# A nanobody against 5-hydroxyisourate hydrolase, step by step

The starting design is a nanobody (VHH) that meets its target, 5-hydroxyisourate hydrolase, mainly through a long CDR3 loop. All structures and outcomes here are computed predictions, with no affinity measurements behind them.

Target sequence: MASGMRSPITSHVLDAQRGQPAQGVRVELKRENPSTQSWDFVSTDTTNKDGRAVALLPPGSQVEPGLYVMRFYTQAYFTELDQKSFYPFVEVHFCVDQPSDHYHIPLLLSSHSYTTYRGS

Starting design: QLQLQESGPGLVKPSETLSLTCTVSGGSIRSIITYWGWIRQPPGKGLEWIGHILNARSAHYNPSLENRVTISVDTSKNQFSLKLSSVTAADTAVYYCARILVYYDDDDDYFEFYRGQGTLVTVSS

Modelled complex:
């Protein structure tokens, strides 16, 4: 994916139990309103066949600096697989301070564990 | 490319311990996240996660199996293993080892998924 042709905020979810991309995970993005300290809805997307959420923001747009949270609706995902999950959802908070950077929020997901990271 | 091969007895008697080894060949470990896992598929049923080790340090197991299962890594042999104690006929399945590697390359992350061909283990008298 060319960097100028993608959402400035993306995600990638891997089903670590099946060793496959986690297709069909709903993802919700919110930004903290610094005046009220409440969370404003920004967008939603659903992971594609490659486990990627690539349409959270318009391609090539700049991202407003601030505090963000990405919510992954992981319980619904596991329910469709007839599996139990410990987590009703997973939330990952992150900071945006460079509007022209790309922010990628990945998730390695299993029913009773998750891992996220920021690469070097 | 990295290759994974399961090995171990194909027949195990009830009440005994199932023991499998996964051998890794053909590649090197150069990722920022390394996942080592075991999954199985009983005949006519879906895949079942057994457990995994993350970055050779954190072991996590399926709660339905956790009192009978151990996953371990032998770094000197580039191998990892599964032991499942007190087996019954319900543990008959194809067993797969799996490895997930995460890299950053240029402008994006990449997950590499490796799974062995699987080995059938039958629990029978």
């Amino acid at each position: 994916m060319a960097s100028g042709m993608r959402s400035p905020i993306t995600s990638h979810v891997l089903d670590a139990q099946r060793g496959q991309p986690a297709q069909g995970v709903r993802v919700e993005l919110k930004r903290e309103n610094p005046s009220t300290q409440s969370w404003d809805f920004v967008s939603t997307d659903t992971t594609n066949k490659d486990g990627r959420a690539v349409a959270l923001l318009p391609p090539g747009s700049q991202v407003e600096p601030g505090l963000y949270v990405m919510r992954f609706y992981t319980q619904a995902y596991f329910t469709e697989l007839d599996q139990k999950s410990f987590y009703p959802f997973v939330e990952v908070h992150f900071c945006v301070d460079q509007p022209s950077d790309h922010y990628h929020i990945p998730l390695l997901l299993s029913s009773h564990s998750y891992t996220t990271y920021r690469g070097s | 490319q990295l290759q994974l091969q399961e090995s171990g007895p194909g027949l195990v008697k009830p009440s005994e311990t199932l023991s499998l080894t996964c051998t890794v060949s053909g590649g090197s470990i150069r990722s920022i996240i390394t996942y080592w896992g075991w999954i199985r598929q009983p005949p006519g049923k879906g895949l079942e996660w057994i457990g995994h080790i993350l970055n050779a340090r954190s072991a996590h197991y399926n709660p339905s199996l956790e009192n009978r299962v151990t996953i371990s890594v032998d770094t000197s042999k580039n191998q990892f293993s599964l032991k499942l104690s007190s087996v019954t006929a319900a543990d008959t399945a194809v067993y797969y080892c799996a490895r997930i590697l995460v890299y950053y390359d240029d402008d994006d992350d990449y997950f590499e998924f490796y799974r062995g061909q699987g080995t059938l283990v039958t629990v029978s008298s």

Residues are numbered sequentially along each chain, not by an antibody scheme. In CDR3, Ile100, Val102 and Phe111 cover a hydrophobic patch formed by target Leu14, Ala16 and Leu108, while binder Asp108 and Asp109 form salt bridges with target Arg52. From CDR1, Ile32 and Ile33 lean on target Tyr117, and Tyr35 on target Ala16.

## The hydrophobic patch and its rim

Step 1 combines V102I, D107G, D108E and F113Y, and is predicted to bind better than the start. Binder Ile102 keeps target Tyr117 but loses Leu108, and Gly107 gives up a backbone hydrogen bond to target Arg6. Binder Glu108 preserves the salt bridge to target Arg52, while Tyr113 reaches target Arg18 as well as Gly19. That extra reach may help, but no mutation is isolated. All four pass into the parent sequence, the best design so far, on which each new step builds.

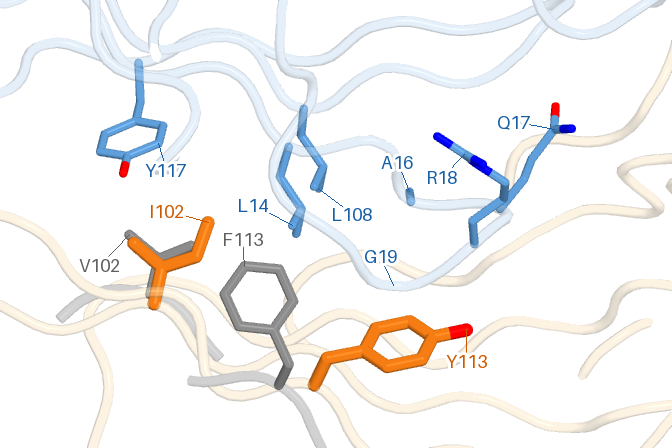
F113Y and V102I near target Arg18, Gly19, Leu108 and Tyr117, with old side chains gray, new ones orange and target residues blue. Each close-up shows one of several predicted models, with close polar atoms joined by dashes; the description keeps to bonds found in a majority of the models.

Step 2, I100M, comes out far behind the parent sequence in the prediction. Binder Ile100 rests on target Leu14 and Ala16, whereas the methionine variant cannot be placed reliably. A longer, more flexible side chain may fit poorly in these surroundings, and isoleucine stays.

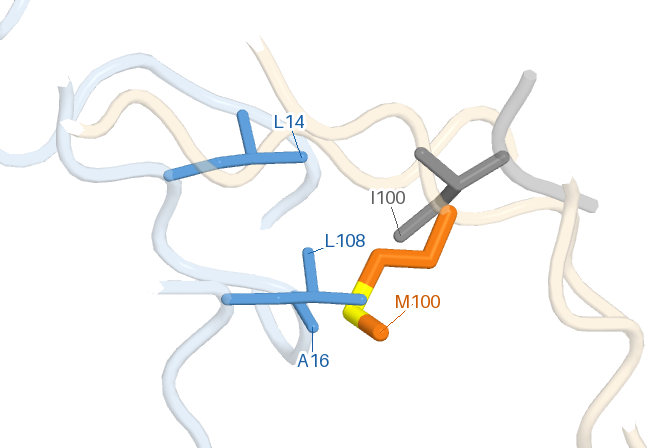
I100M, laid onto the earlier design's pose, beside target Leu14, Ala16 and Leu108.

Step 3 makes Y35L in CDR1 and is predicted to bind far better. The tyrosine touches target Ala16 and Leu108, the leucine only Ala16. Elsewhere, binder Ile102 gains target Leu14 and Leu108, and binder Tyr104 gains target His104, while the framework loses contacts with target Gln17, Ser110 and His112. Removing the bulky ring plausibly lets CDR3 settle closer, so a mutation's benefit can appear away from its own position. Leu35 joins the parent sequence.

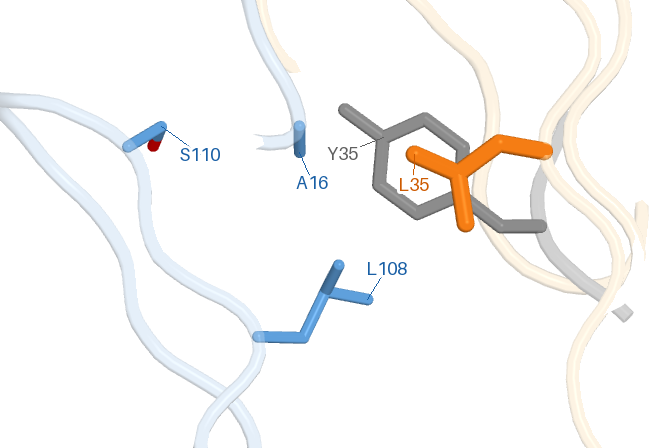
Y35L with target Ala16, Leu108 and Ser110.

## The acidic stretch of CDR3

With R57G, E108D and D109S, step 4 is predicted to bind far worse. In the parent sequence, binder Glu108 pairs with target Arg6 and Arg52, and binder Asp109 hydrogen-bonds to target His12, Arg52, His104 and Tyr117. Arg57 in CDR2 has no lasting contact. The variant has no dependable pose and is dropped; shortening one acid and removing the other probably disrupts this polar network.

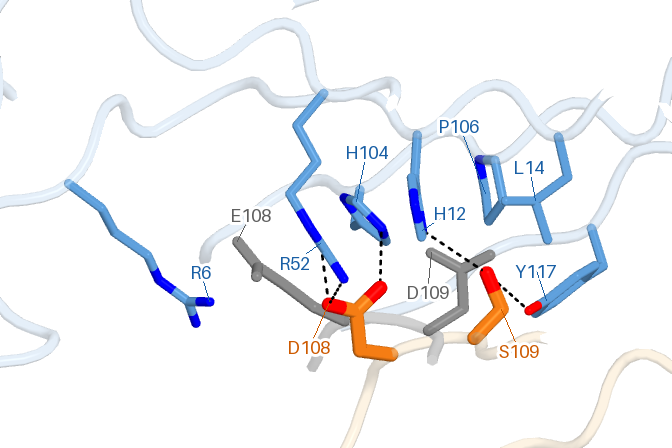
D109S and E108D among target Arg6, His12, Arg52, His104 and Tyr117.

Step 5 brings L54D, Y104R, D109P and Y110W, and falls far behind in the prediction. Its placement is uncertain, so only the old contacts offer clues. Binder Tyr104 lies against target His104 and Tyr117 through Gly119, where arginine would bring positive charge near target Arg118. Proline at binder position 109 has neither a carboxylate nor a backbone NH. Binder Leu54 and Tyr110 only graze the target, but may share the blame. None is kept.

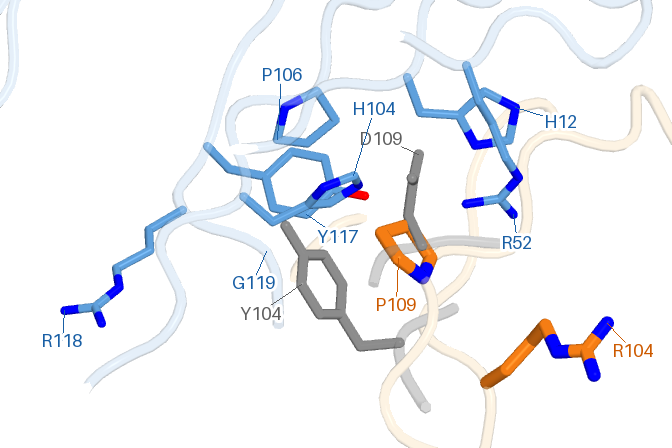
D109P and Y104R with target His12, Arg52, His104, Tyr117 and Arg118.

In step 6, A56G accompanies E108D and D109S, and predicted binding is far worse. Ala56 in CDR2 makes no consistent contact, and again no trustworthy pose emerges. The mutations shared with step 4 point toward the binder's acidic pair, which the parent sequence retains.

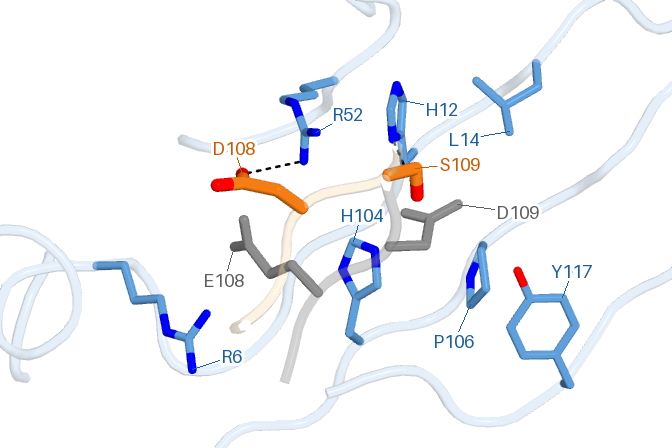
D109S and E108D facing target Arg6, His12, Arg52 and His104.

## CDR1 and CDR3 across the hydrophobic and polar patches

Step 7 tries L101G, I102V and G107D, which come out far behind in the prediction and are set aside. Binder Ile102 spans target Leu14, Leu108 and Tyr117, so valine may leave a gap. Binder Leu101 has no stable contact, though glycine there could loosen the loop, and Gly107 only brushes the target. Without a reliable pose, these remain guesses.

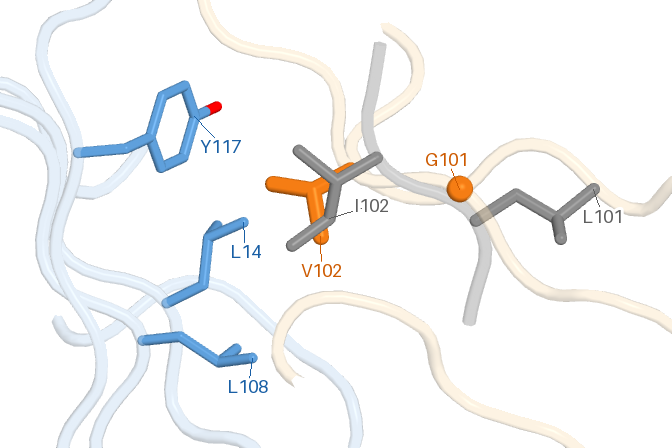
I102V and L101G near target Leu14, Leu108 and Tyr117.

Step 8, carrying L35Y, A56S and I100L, is predicted to bind far worse. It restores the ring removed in step 3 and shifts the branching of binder residue 100, which sits on target Ala16 and Gly19. The new contacts are unresolved, but tyrosine is the leading suspect because its effect has been seen alone. The parent sequence stands.

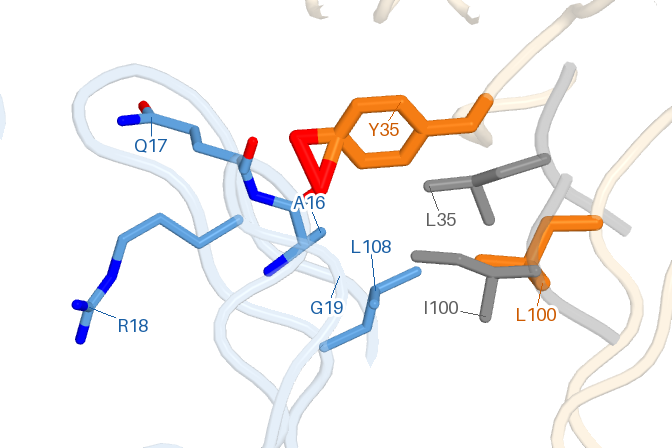
L35Y and I100L beside target Ala16, Gly19 and Leu108.

D106G, G107D, E108D and Y113F put step 9 far behind in the prediction. Binder Gly106 loses a backbone hydrogen bond to target Arg6. The shorter Asp108 keeps its salt bridge to target Arg52 but not to Arg6, which pairs with binder Asp107 instead. Binder Phe113 still covers target Gly19. Binder Asp109 gains a salt bridge to target Arg52, while Tyr104 loses its hydrogen bond to the backbone of target Tyr117. The new charge pairs apparently fail to repay the losses, and the variant is discarded.

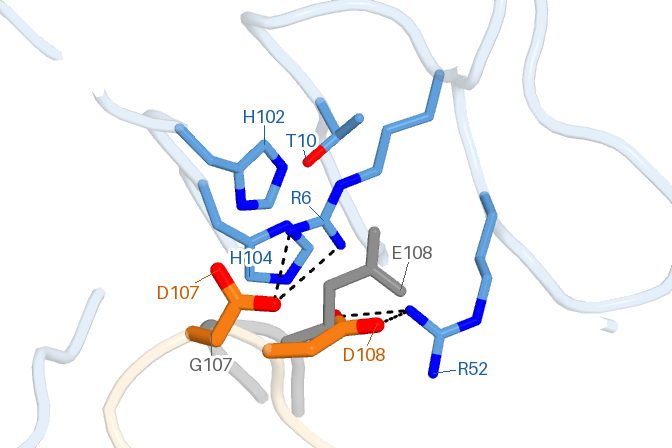
E108D and G107D with target Arg6, Arg52, His102 and His104.

Step 10 joins L35Y, I100L, G107D and E112S, and is predicted to bind far worse. No clear pose results. Binder Gly107 and Glu112 make little or no contact in the parent sequence, so suspicion falls on the mutations over target Ala16 shared with step 8. Nothing carries forward.

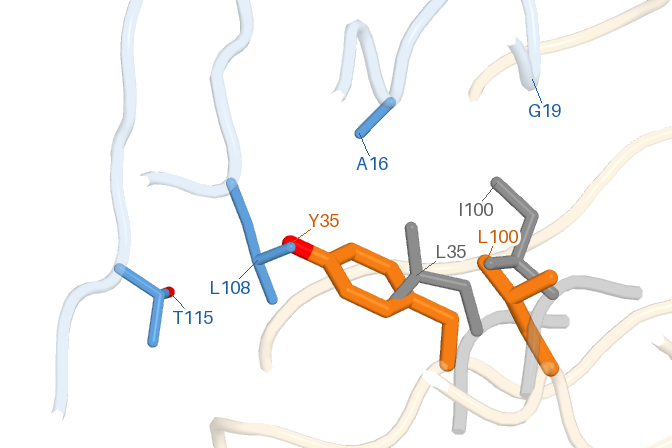
L35Y and I100L near target Ala16, Gly19, Leu108 and Thr115.

For step 11, with I32L, L35Y, D106E and Y110H, the prediction is far worse binding. The mutations touch binder Ile32, which rests on target Tyr117, and Asp106, which has a backbone hydrogen bond to target Arg6. The complex cannot be modelled with confidence, though the return of binder Tyr35 could be explanation enough. The parent sequence is unchanged.

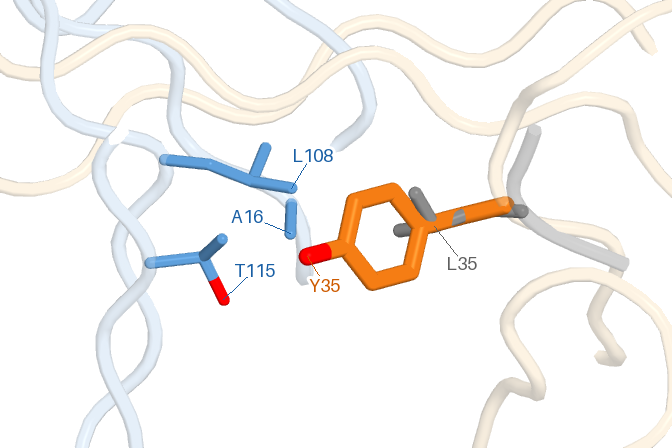
L35Y, laid onto the earlier design's pose, with target Ala16, Leu108 and Thr115.

Step 12 introduces T34D, I102V, E108D and D109S, and lands far behind in the prediction. Binder Thr34 has no regular partner, but the other mutations trim side chains on both patches. Like every variant that replaces binder Asp109, this one lacks a credible pose and is dropped. Step 9 keeps a pose despite E108D, which suggests that Asp109 is the more important anchor.

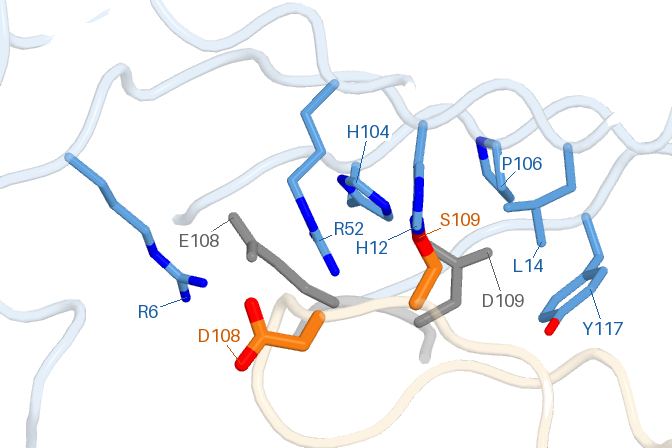
D109S and E108D beside target Arg6, His12, Arg52, His104 and Tyr117.

## The bases of CDR3 and CDR1

Step 13 makes I100M and comes out about level in the prediction. Methionine keeps target Gly19 and loses Ala16, and the parent sequence retains isoleucine. The same mutation fares far worse in step 2, and the backgrounds differ only by Y35L, so the smaller binder Leu35 may leave room for methionine.

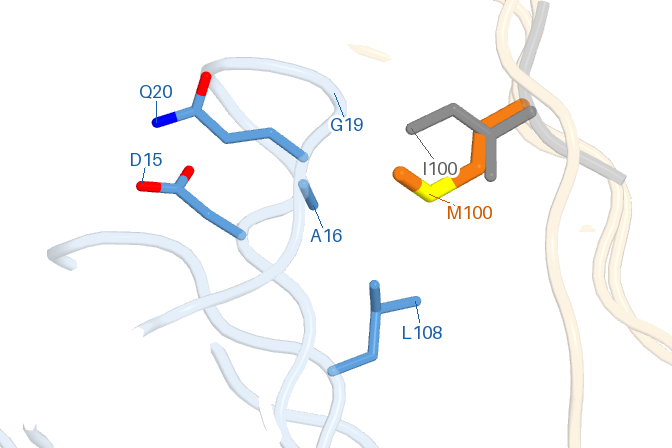
I100M with target Ala16, Gly19, Gln20 and Leu108.

Step 14, W36E in CDR1, is predicted to bind far worse and is not adopted. Neither side chain holds a contact with the target, so the interface does not explain the result. Replacing a large aromatic residue with a charged one may disturb the nanobody's own packing.

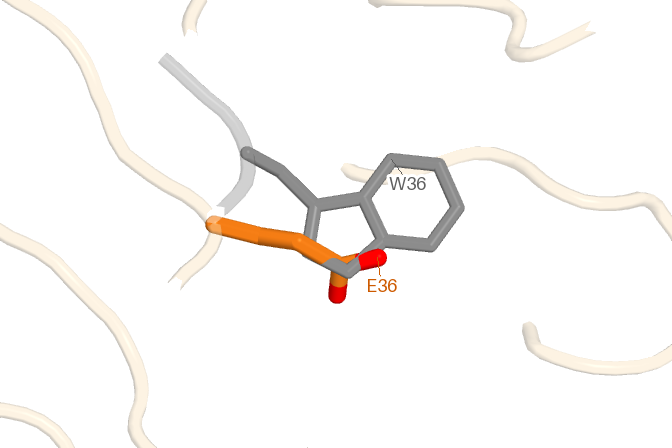
W36E, with no target residue close enough to be drawn.

Step 15 combines I29T, W36E and I100M, and comes out ahead in the prediction. Binder positions 29 and 36 have no steady partner on the target before or after, and Met100 again keeps only target Gly19, so contacts do not account for the gain. Singly on this background, W36E is very costly and I100M neutral, while I29T is never tested alone. The three may reshape the loops' support together, and all enter the parent sequence.

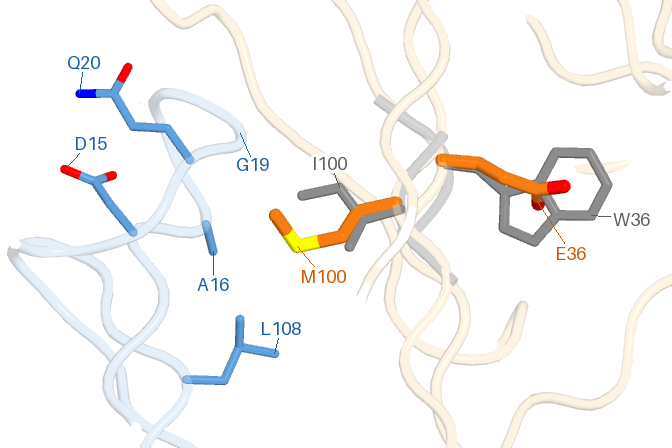
I100M and W36E, with target Ala16, Gly19, Gln20 and Leu108.

## The CDR2 edge

With H60S, step 16 is predicted to bind about as well as the parent sequence. Binder His60 hydrogen-bonds to and lies against target Ser113, which serine scarcely reaches. Binder Asp109 also loses a backbone hydrogen bond to target His12. These particular contacts seem dispensable, though His60 stays.

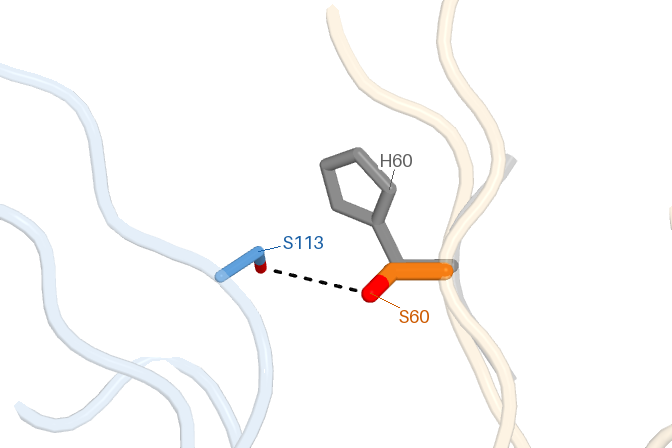
H60S next to target Ser113.

Step 17, L54Q, leaves predicted binding essentially unchanged. Glutamine trades leucine's packing against target Thr115 for a hydrogen bond, and binder Ile33 picks up target Leu108. Threonine offers both a methyl and a hydroxyl, which may be why either partner suits it. Binder Leu54 remains.

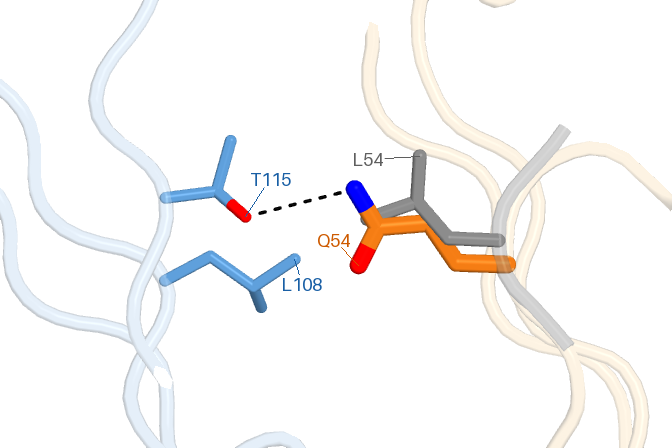
L54Q beside target Leu108 and Thr115.

## The whole interface

The best design is that of step 15, predicted to bind far better than the start. It carries I29T, Y35L, W36E, I100M, V102I, D107G, D108E and F113Y, and its interface is modelled with confidence.

Final design: QLQLQESGPGLVKPSETLSLTCTVSGGSTRSIITLEGWIRQPPGKGLEWIGHILNARSAHYNPSLENRVTISVDTSKNQFSLKLSSVTAADTAVYYCARMLIYYDDGEDYFEYYRGQGTLVTVSS

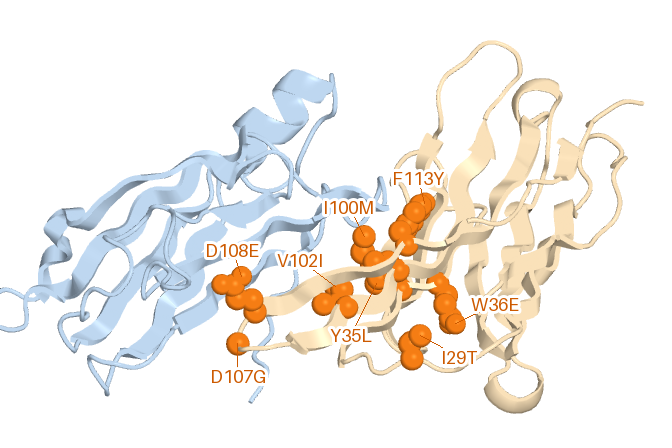
The final complex, with the target pale blue, the binder pale orange and side chains that differ from the start as orange spheres.

The predictions favor a binder that serves two patches. Over target Leu14, Ala16 and Leu108, they favor medium-sized hydrophobic side chains: binder Leu35, the best-supported single choice, and Ile102, with the ring of Phe111 alongside. Binder position 100 accepts isoleucine or, given Leu35, methionine. Around target Tyr117, the model places binder Ile32, Ile33 and the aromatic Tyr104.

At the polar patch, they favor acids: binder Glu108, long enough to reach target Arg6 and Arg52, and Asp109 among target His12, His104 and Tyr117, although this evidence comes from combined mutations. Binder positions 54 and 60 tolerate the polar replacements tried. The changes to avoid, as far as the predictions show, are tyrosine at binder position 35, shortening or removing the acidic pair, and W36E without its companions I29T and I100M.